Q: How can a nanobody grip a site where small nonpolar side chains and exposed backbone lie among charged groups? The target is an Rrf2 family transcriptional regulator from Chloroflexota.

Target: MEITRQADYAIRAILFLSEKEGNGRSPTNVIAREKHIPPSFLAKIISQLSVAGLVQTSRGARGGVTLARPSNQINLLEVIEAIDGPIQINECALDHESCPFGKDCAVAPLWSDLQGEMVSRLRGTSFASLVHSNGKSASSN

Starting nanobody: QLQLVESGGGLVQAGGSMRLSCAASRNIDDDMMGWHRQAPGKQRELVAKILLGTADYADSVKGRFTISRDNTKNTVYLQMNSLKVEDTAVYYCAALDYRKSKVYWGQGTQVTVSS

This is the structural model for those sequences.
């Protein structure tokens, strides 16, 4: 499994908004600068996150971006999937018919189990928990 | 290029039901599809989304609304039951093509719930 650069940028954007939760809207140029995201990528990413229901945007002098839901209700899986689509470890994990070994695949159950564990862990990781664990001591890692 | 056309909106009494349809101009099997709504003076908000077989709903509509799709017709539906006056809004179909990193919006359909 490999997340794209765009998904990494989306994670950074949501992390920034989670750090600023309760402090009003954040202009996209501030998000881009503070999280080192190219502005052209960020604009596209914000649109994708908005369709996925993760952020809300507003135009004008008081415009900007905010989380659409509290950070404790936004998980890492849904942010990644808004950018990269469904996560899968390989073709066998989600669609047995796509497995190169077909219906007799001895390893398909293993891939399915690992897929489930990975998805569960990502779904169980809220951005609130990442902000909390990512304090000054966590950022030194 | 993806075009989305909503239909099925209109006037309905509180407690009633209505089904919205969103016809897509191409196969949408791999897209994240969603319904958003915008009430007067409010921000547009997600109502429901579906990716493959997994659907998610806003808390305000859970148990009353159901998103589904018919991939043979390239169509996404929003079944709205037990409608309330606060459900009055323009409803928009949206698609997220994550492979091309593109988003698409329909033109919207008005739903008005009268008491």

A: It has to cover the nonpolar surface while accommodating the polar groups nearby. Every structure and change in binding here is a prediction rather than a measurement. Numbering runs sequentially along each chain, not by an antibody scheme.

Q: The binder's CDR3 residue Tyr98 lies against target Asp84, Gly85 and Pro86. What does Tyr98 to Phe do?

A: It is predicted to diminish binding sharply, and no reliable pose emerges. Only a hydroxyl is removed, and the starting contacts don't explain why that matters.

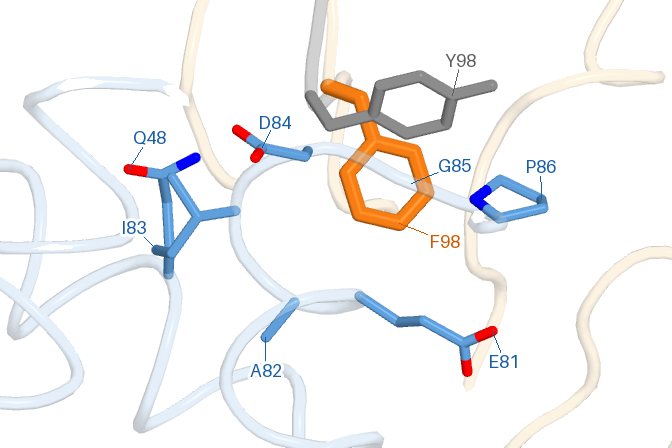
Tyr98 to Phe, with the old side chain gray, the new one orange and target residues blue, including Asp84, Gly85 and Pro86. Only one of the repeated predictions is pictured each time, with dashes for its possible hydrogen bonds; the text follows the consensus of the predictions, so the two can differ.

Q: What about Leu52 to Ser in CDR2 with Ser101 to Asn in CDR3? The originals touch target Pro86 and Lys44, respectively.

A: This mutant badly underperforms in silico, with no dependable placement. Losing nonpolar contact with the proline may contribute, but neither substitution is isolated.

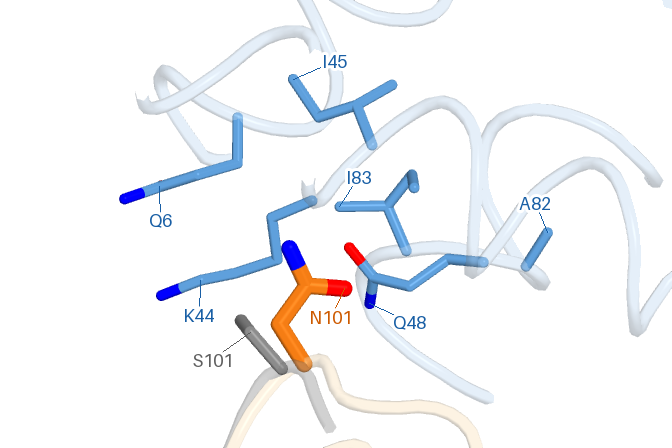
Ser101 to Asn, with target Lys44, Ile45 and Gln48.

Q: In CDR1, Met32 rests on target Ala52. How does Met32 to Leu fare?

A: It is computed to be highly unfavorable, leaving the pose uncertain. Branched leucine may fit less readily than flexible methionine in this particular background.

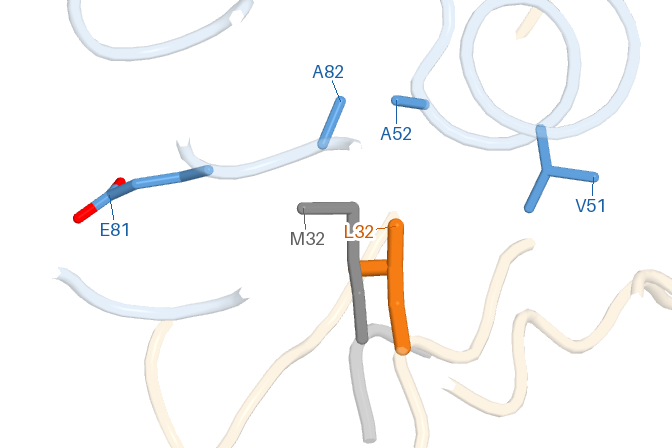
Met32 to Leu, with target Val51 and Ala52.

Q: And Ala95 to Ile with Ser101 to Ala, both in CDR3? Ala95 grazes target Val51, while Ser101 meets target Lys44.

A: Predicted binding falls steeply, and no clear pose remains. Added bulk at position 95 is one possible cause.

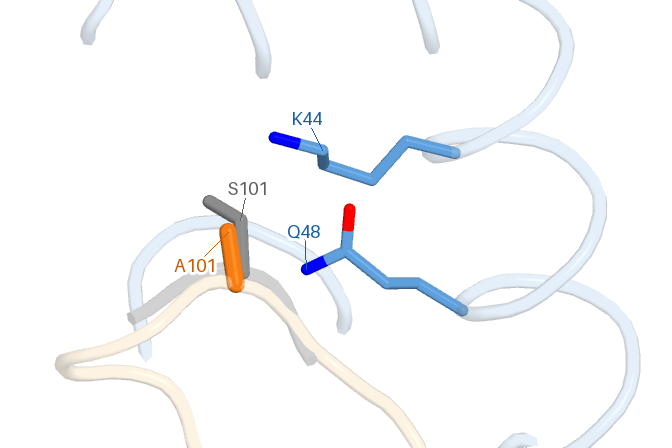
Ser101 to Ala, with target Lys44 and Gln48.

Q: CDR3's Val103 contacts target Ser47, Gln48 and Val51. What happens with Val103 to Ala?

A: It outperforms the starting design in silico and becomes the best design so far. Alanine keeps only the Ser47 contact, so a smaller side chain perhaps lets the loop settle more easily against this helix.

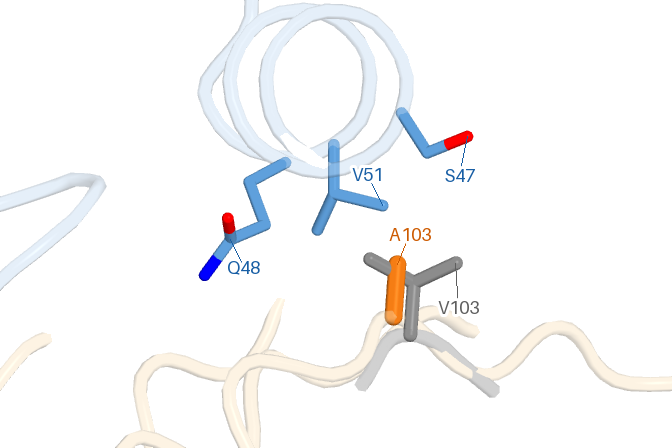
Val103 to Ala, with target Ser47, Gln48 and Val51.

Q: What of Asp29 to Ala in CDR1 with Gly53 to Glu in CDR2? Neither binder residue consistently touches the target.

A: The pair is predicted to boost binding, and both carry forward. The new residues also lack steady contacts, so the interface offers no direct explanation.

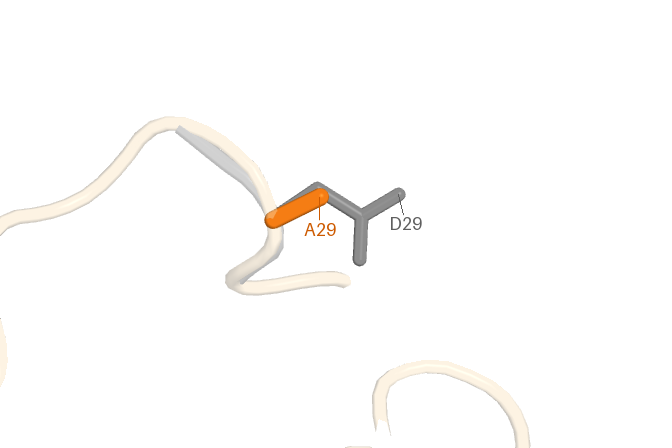
Asp29 to Ala, with no target residue near enough to draw.

Q: Tyr98 now hydrogen-bonds to the backbone of target Glu81 and lies along Ala82 through Gly85. CDR2's Leu51 touches target Glu81 and Pro86. How about Leu51 to Ile with Tyr98 to Ser?

A: That is computed to be very unfavorable, with no convincing pose. Serine probably cannot cover the stretch that the ring does, though isoleucine's shape may also matter.

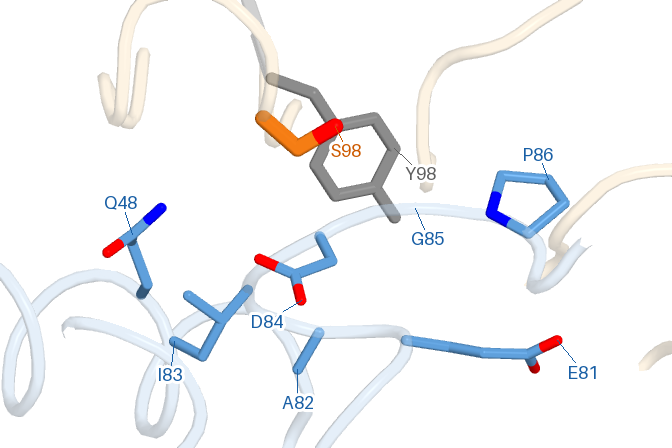
Tyr98 to Ser, with target Glu81 through Pro86.

Q: Suppose Tyr98 to Phe, on that same stretch, comes with Lys100 to Arg in CDR3, where the lysine just brushes target Lys44?

A: The mutant greatly underperforms the best design so far in silico and cannot be placed reliably. Phenylalanine cannot make the hydroxyl's hydrogen bond, but its effect is inseparable from arginine's.

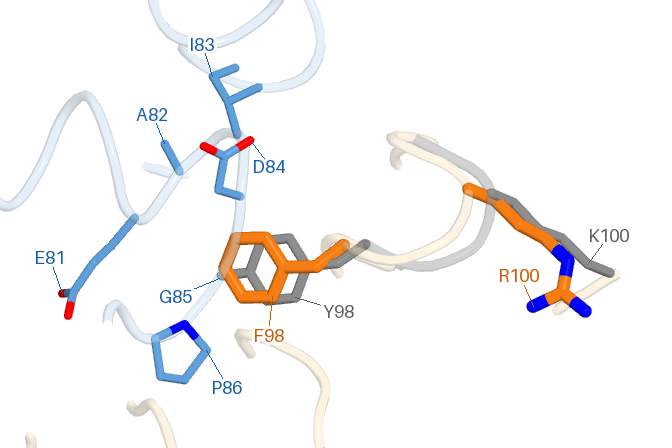
Tyr98 to Phe and Lys100 to Arg, with target Glu81 through Pro86.

Q: What does Met32 to Leu do alongside Ala103 to Val? The current residues touch target Ala52 and Ser47, respectively.

A: Together they are predicted to diminish binding severely, and the pose is unresolved. That agrees with the earlier single substitutions, which favor methionine and alanine here.

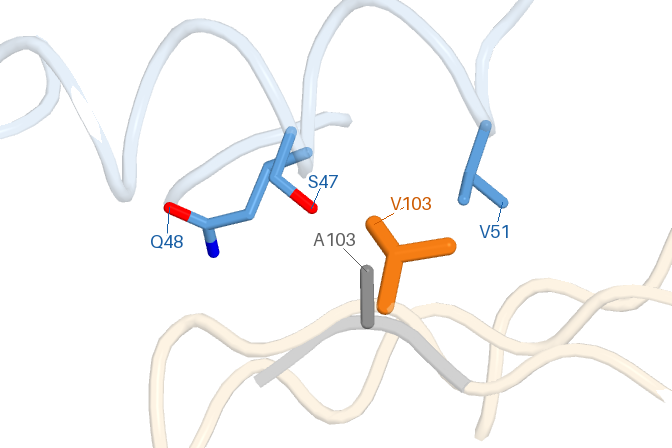
Ala103 to Val, with target Ser47, Gln48 and Val51.

Q: And Tyr98 to Phe with Lys102 to Ala in CDR3? The tyrosine bonds to target Glu81's backbone, and the lysine skims target Gln48.

A: This combination is computed to be favorable and becomes the best design so far. Phe98 loses the hydrogen bond but still covers target Ala82 through Gly85, while Ala102 skims Gln48. Since Phe98 fares poorly in the earlier mutants, removing Lys102 may be what helps, although the contacts don't show how.

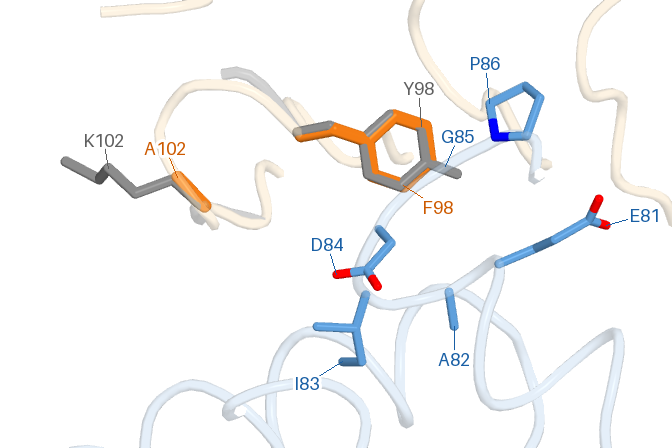
Tyr98 to Phe and Lys102 to Ala, with target Glu81 through Pro86.

Q: Leu51 sits against target Glu81 and Pro86, and Phe98 against the stretch between them. What about Leu51 to Ser with Phe98 to Leu?

A: It underperforms by a wide margin in silico, without a trustworthy pose. Shrinking both side chains plausibly leaves that surface poorly covered.

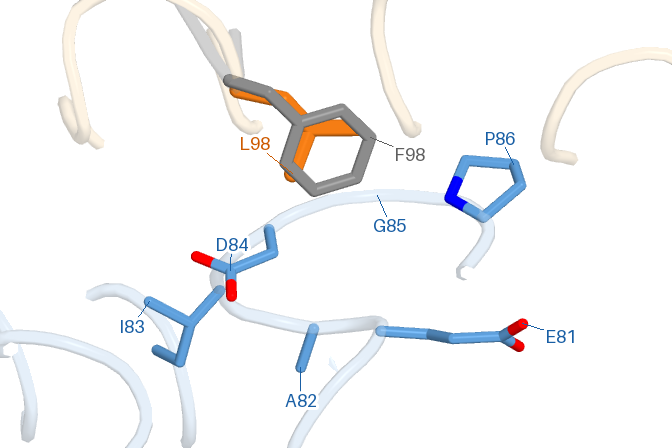
Phe98 to Leu, with target Glu81 through Pro86.

Q: Lys100 only grazes target Lys44. What does Lys100 to Thr change?

A: Predicted binding is essentially unchanged, so lysine stays. Threonine makes no lasting contact, suggesting that the original one contributes little.

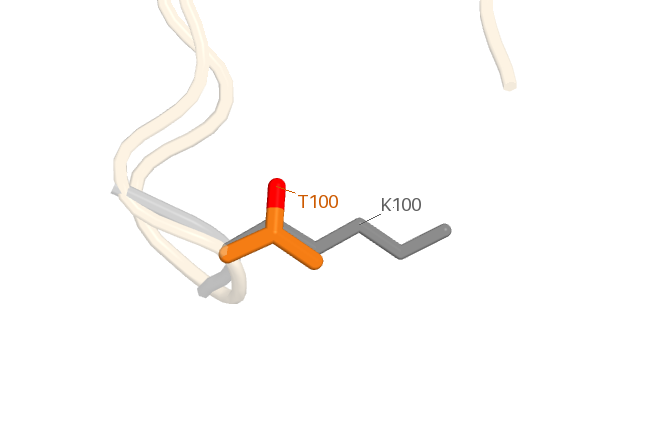
Lys100 to Thr, with no target residue close enough to show.

Q: CDR2's Lys49 hydrogen-bonds to target Ala52's backbone and forms a salt bridge with target Glu78, near the target's like-charged Arg69. CDR3's Leu96 touches target Gln48, Val51 and Ala82. What of Lys49 to Val with Leu96 to Asp?

A: They are computed to be strongly unfavorable, with no settled pose. Valine cannot make lysine's polar bonds, and aspartate brings charge to a largely nonpolar patch. Either could be responsible.

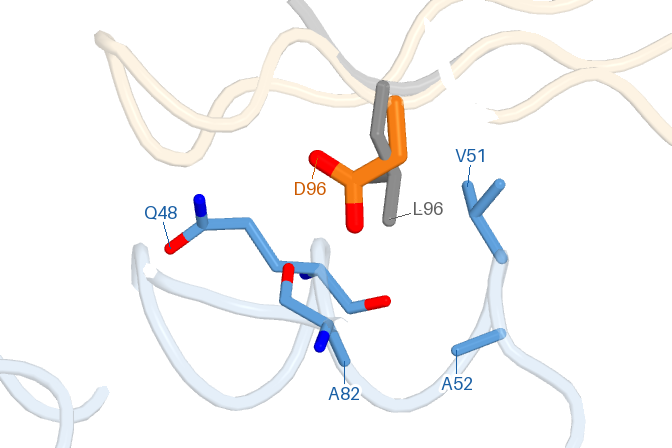
Leu96 to Asp, with target Gln48, Val51, Ala52 and Ala82.

Q: How about Met32 to Leu with Lys100 to His? The methionine rests on target Ala52, and the lysine brushes target Lys44.

A: The mutant performs about equally in silico and is not kept. Leu32 just reaches target Val51, and His100 grazes Lys44. Leucine's cost apparently depends on the surrounding sequence.

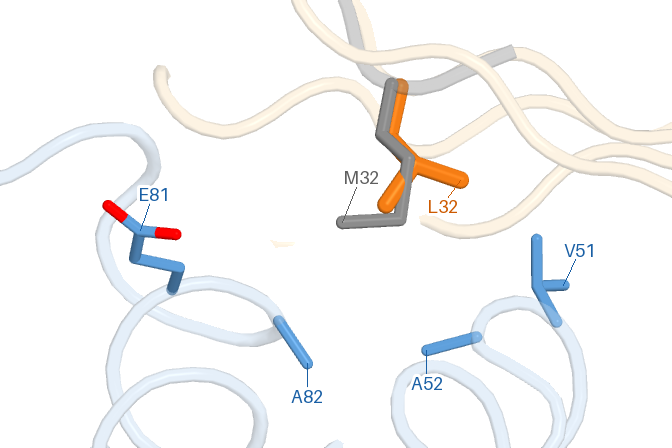
Met32 to Leu, with target Val51, Ala52, Glu81 and Ala82.

Q: What follows from Ala95 to Ile with Phe98 to Met? The alanine hardly meets target Val51, while the ring spans target Ala82 through Gly85.

A: The pair is predicted to diminish binding greatly. Ile95 still only grazes Val51, and Met98 retains just Gly85, though binder Ser101 gains a backbone hydrogen bond to target Lys44. Losing the ring's broad face is a likely contributor.

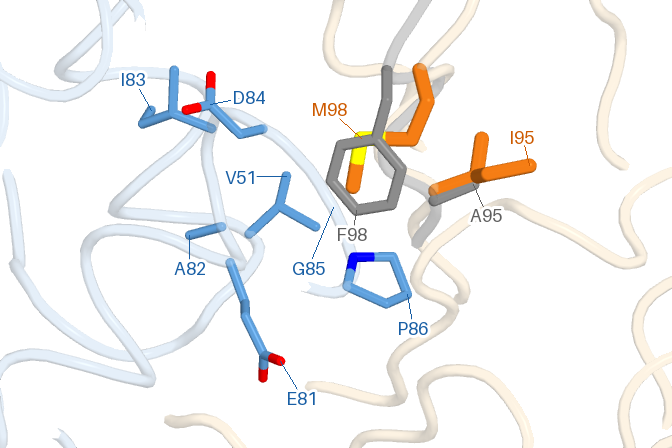
Phe98 to Met and Ala95 to Ile, with target Val51 and Glu81 through Pro86.

Q: And Lys49 to Gln with Ala95 to Arg? The lysine bonds to target Ala52 and Glu78, and the alanine skims target Val51.

A: This mutant heavily underperforms in silico, and its placement is uncertain. Neutral glutamine cannot form the salt bridge, and arginine may be too large for its position.

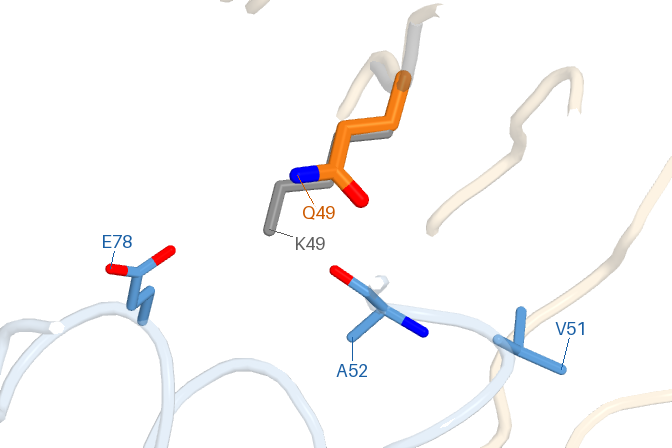
Lys49 to Gln, with target Val51, Ala52 and Glu78.

Q: In CDR3, Ala94 touches target Val51, and Leu96 touches target Gln48, Val51 and Ala82. What about Ala94 to Val with Leu96 to His?

A: The result is computed to be markedly unfavorable. Val94 keeps the Val51 contact, and binder Met32 gains one. His96 hydrogen-bonds to Gln48 and the Ala82 backbone but leaves Val51, while binder Phe98 loses Ala82. The new hydrogen bonds seemingly fail to repay the disturbed nonpolar packing.

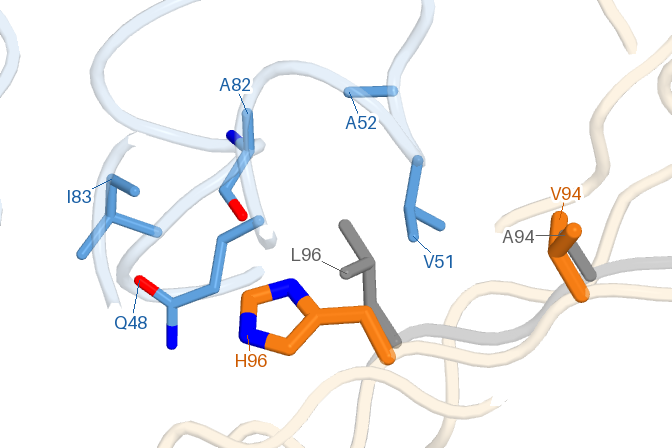
Leu96 to His and Ala94 to Val, with target Gln48, Val51 and Ala82.

Q: With Leu52 on target Pro86 and Leu96 on that same Val51 patch, how do Leu52 to His and Leu96 to Trp fare?

A: They are predicted to diminish binding drastically, giving no credible pose. Tryptophan may crowd the patch, and histidine may suit the proline less well than leucine does.

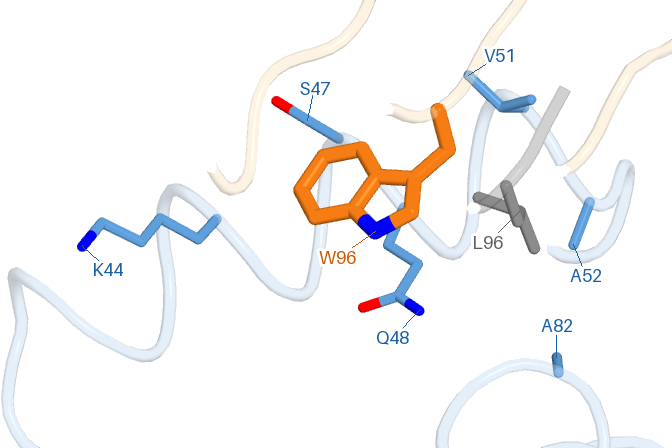
Leu96 to Trp, with target Gln48, Val51 and Ala82.

Q: Which design is best overall?

A: The one carrying Asp29 to Ala, Gly53 to Glu, Tyr98 to Phe, Lys102 to Ala and Val103 to Ala. It far outperforms the start in silico, with a confidently predicted interface.

Its sequence: QLQLVESGGGLVQAGGSMRLSCAASRNIADDMMGWHRQAPGKQRELVAKILLETADYADSVKGRFTISRDNTKNTVYLQMNSLKVEDTAVYYCAALDFRKSAAYWGQGTQVTVSS

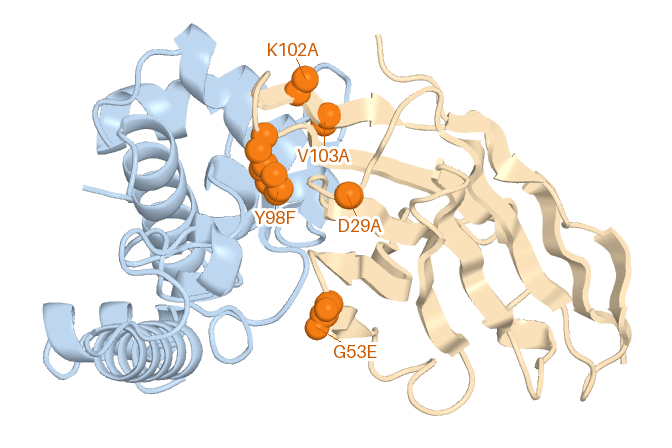
The final complex, with the target pale blue, the binder pale orange and side chains that differ from the start as orange spheres.

Q: What does this target want from a binder?

A: The predictions favor nonpolar cover for target Val51, supplied by binder Ala94, Leu96 and framework Trp105, with framework His36 bonding to its backbone. They favor an aromatic ring at binder position 98 along target Ala82 through Gly85, with phenylalanine succeeding only alongside Ala102. Binder Leu51 and Leu52 cover target Pro86, and Lys49 supplies a positive partner for target Glu78, although these three are only changed in pairs of substitutions. Small alanine is preferred at binder position 103, and methionine is the safer choice at 32.

The predictions argue against losing the ring at 98. With less certainty about individual causes, they also disfavor bulk at 95, polar or oversized residues at 96, and removing the charge at 49.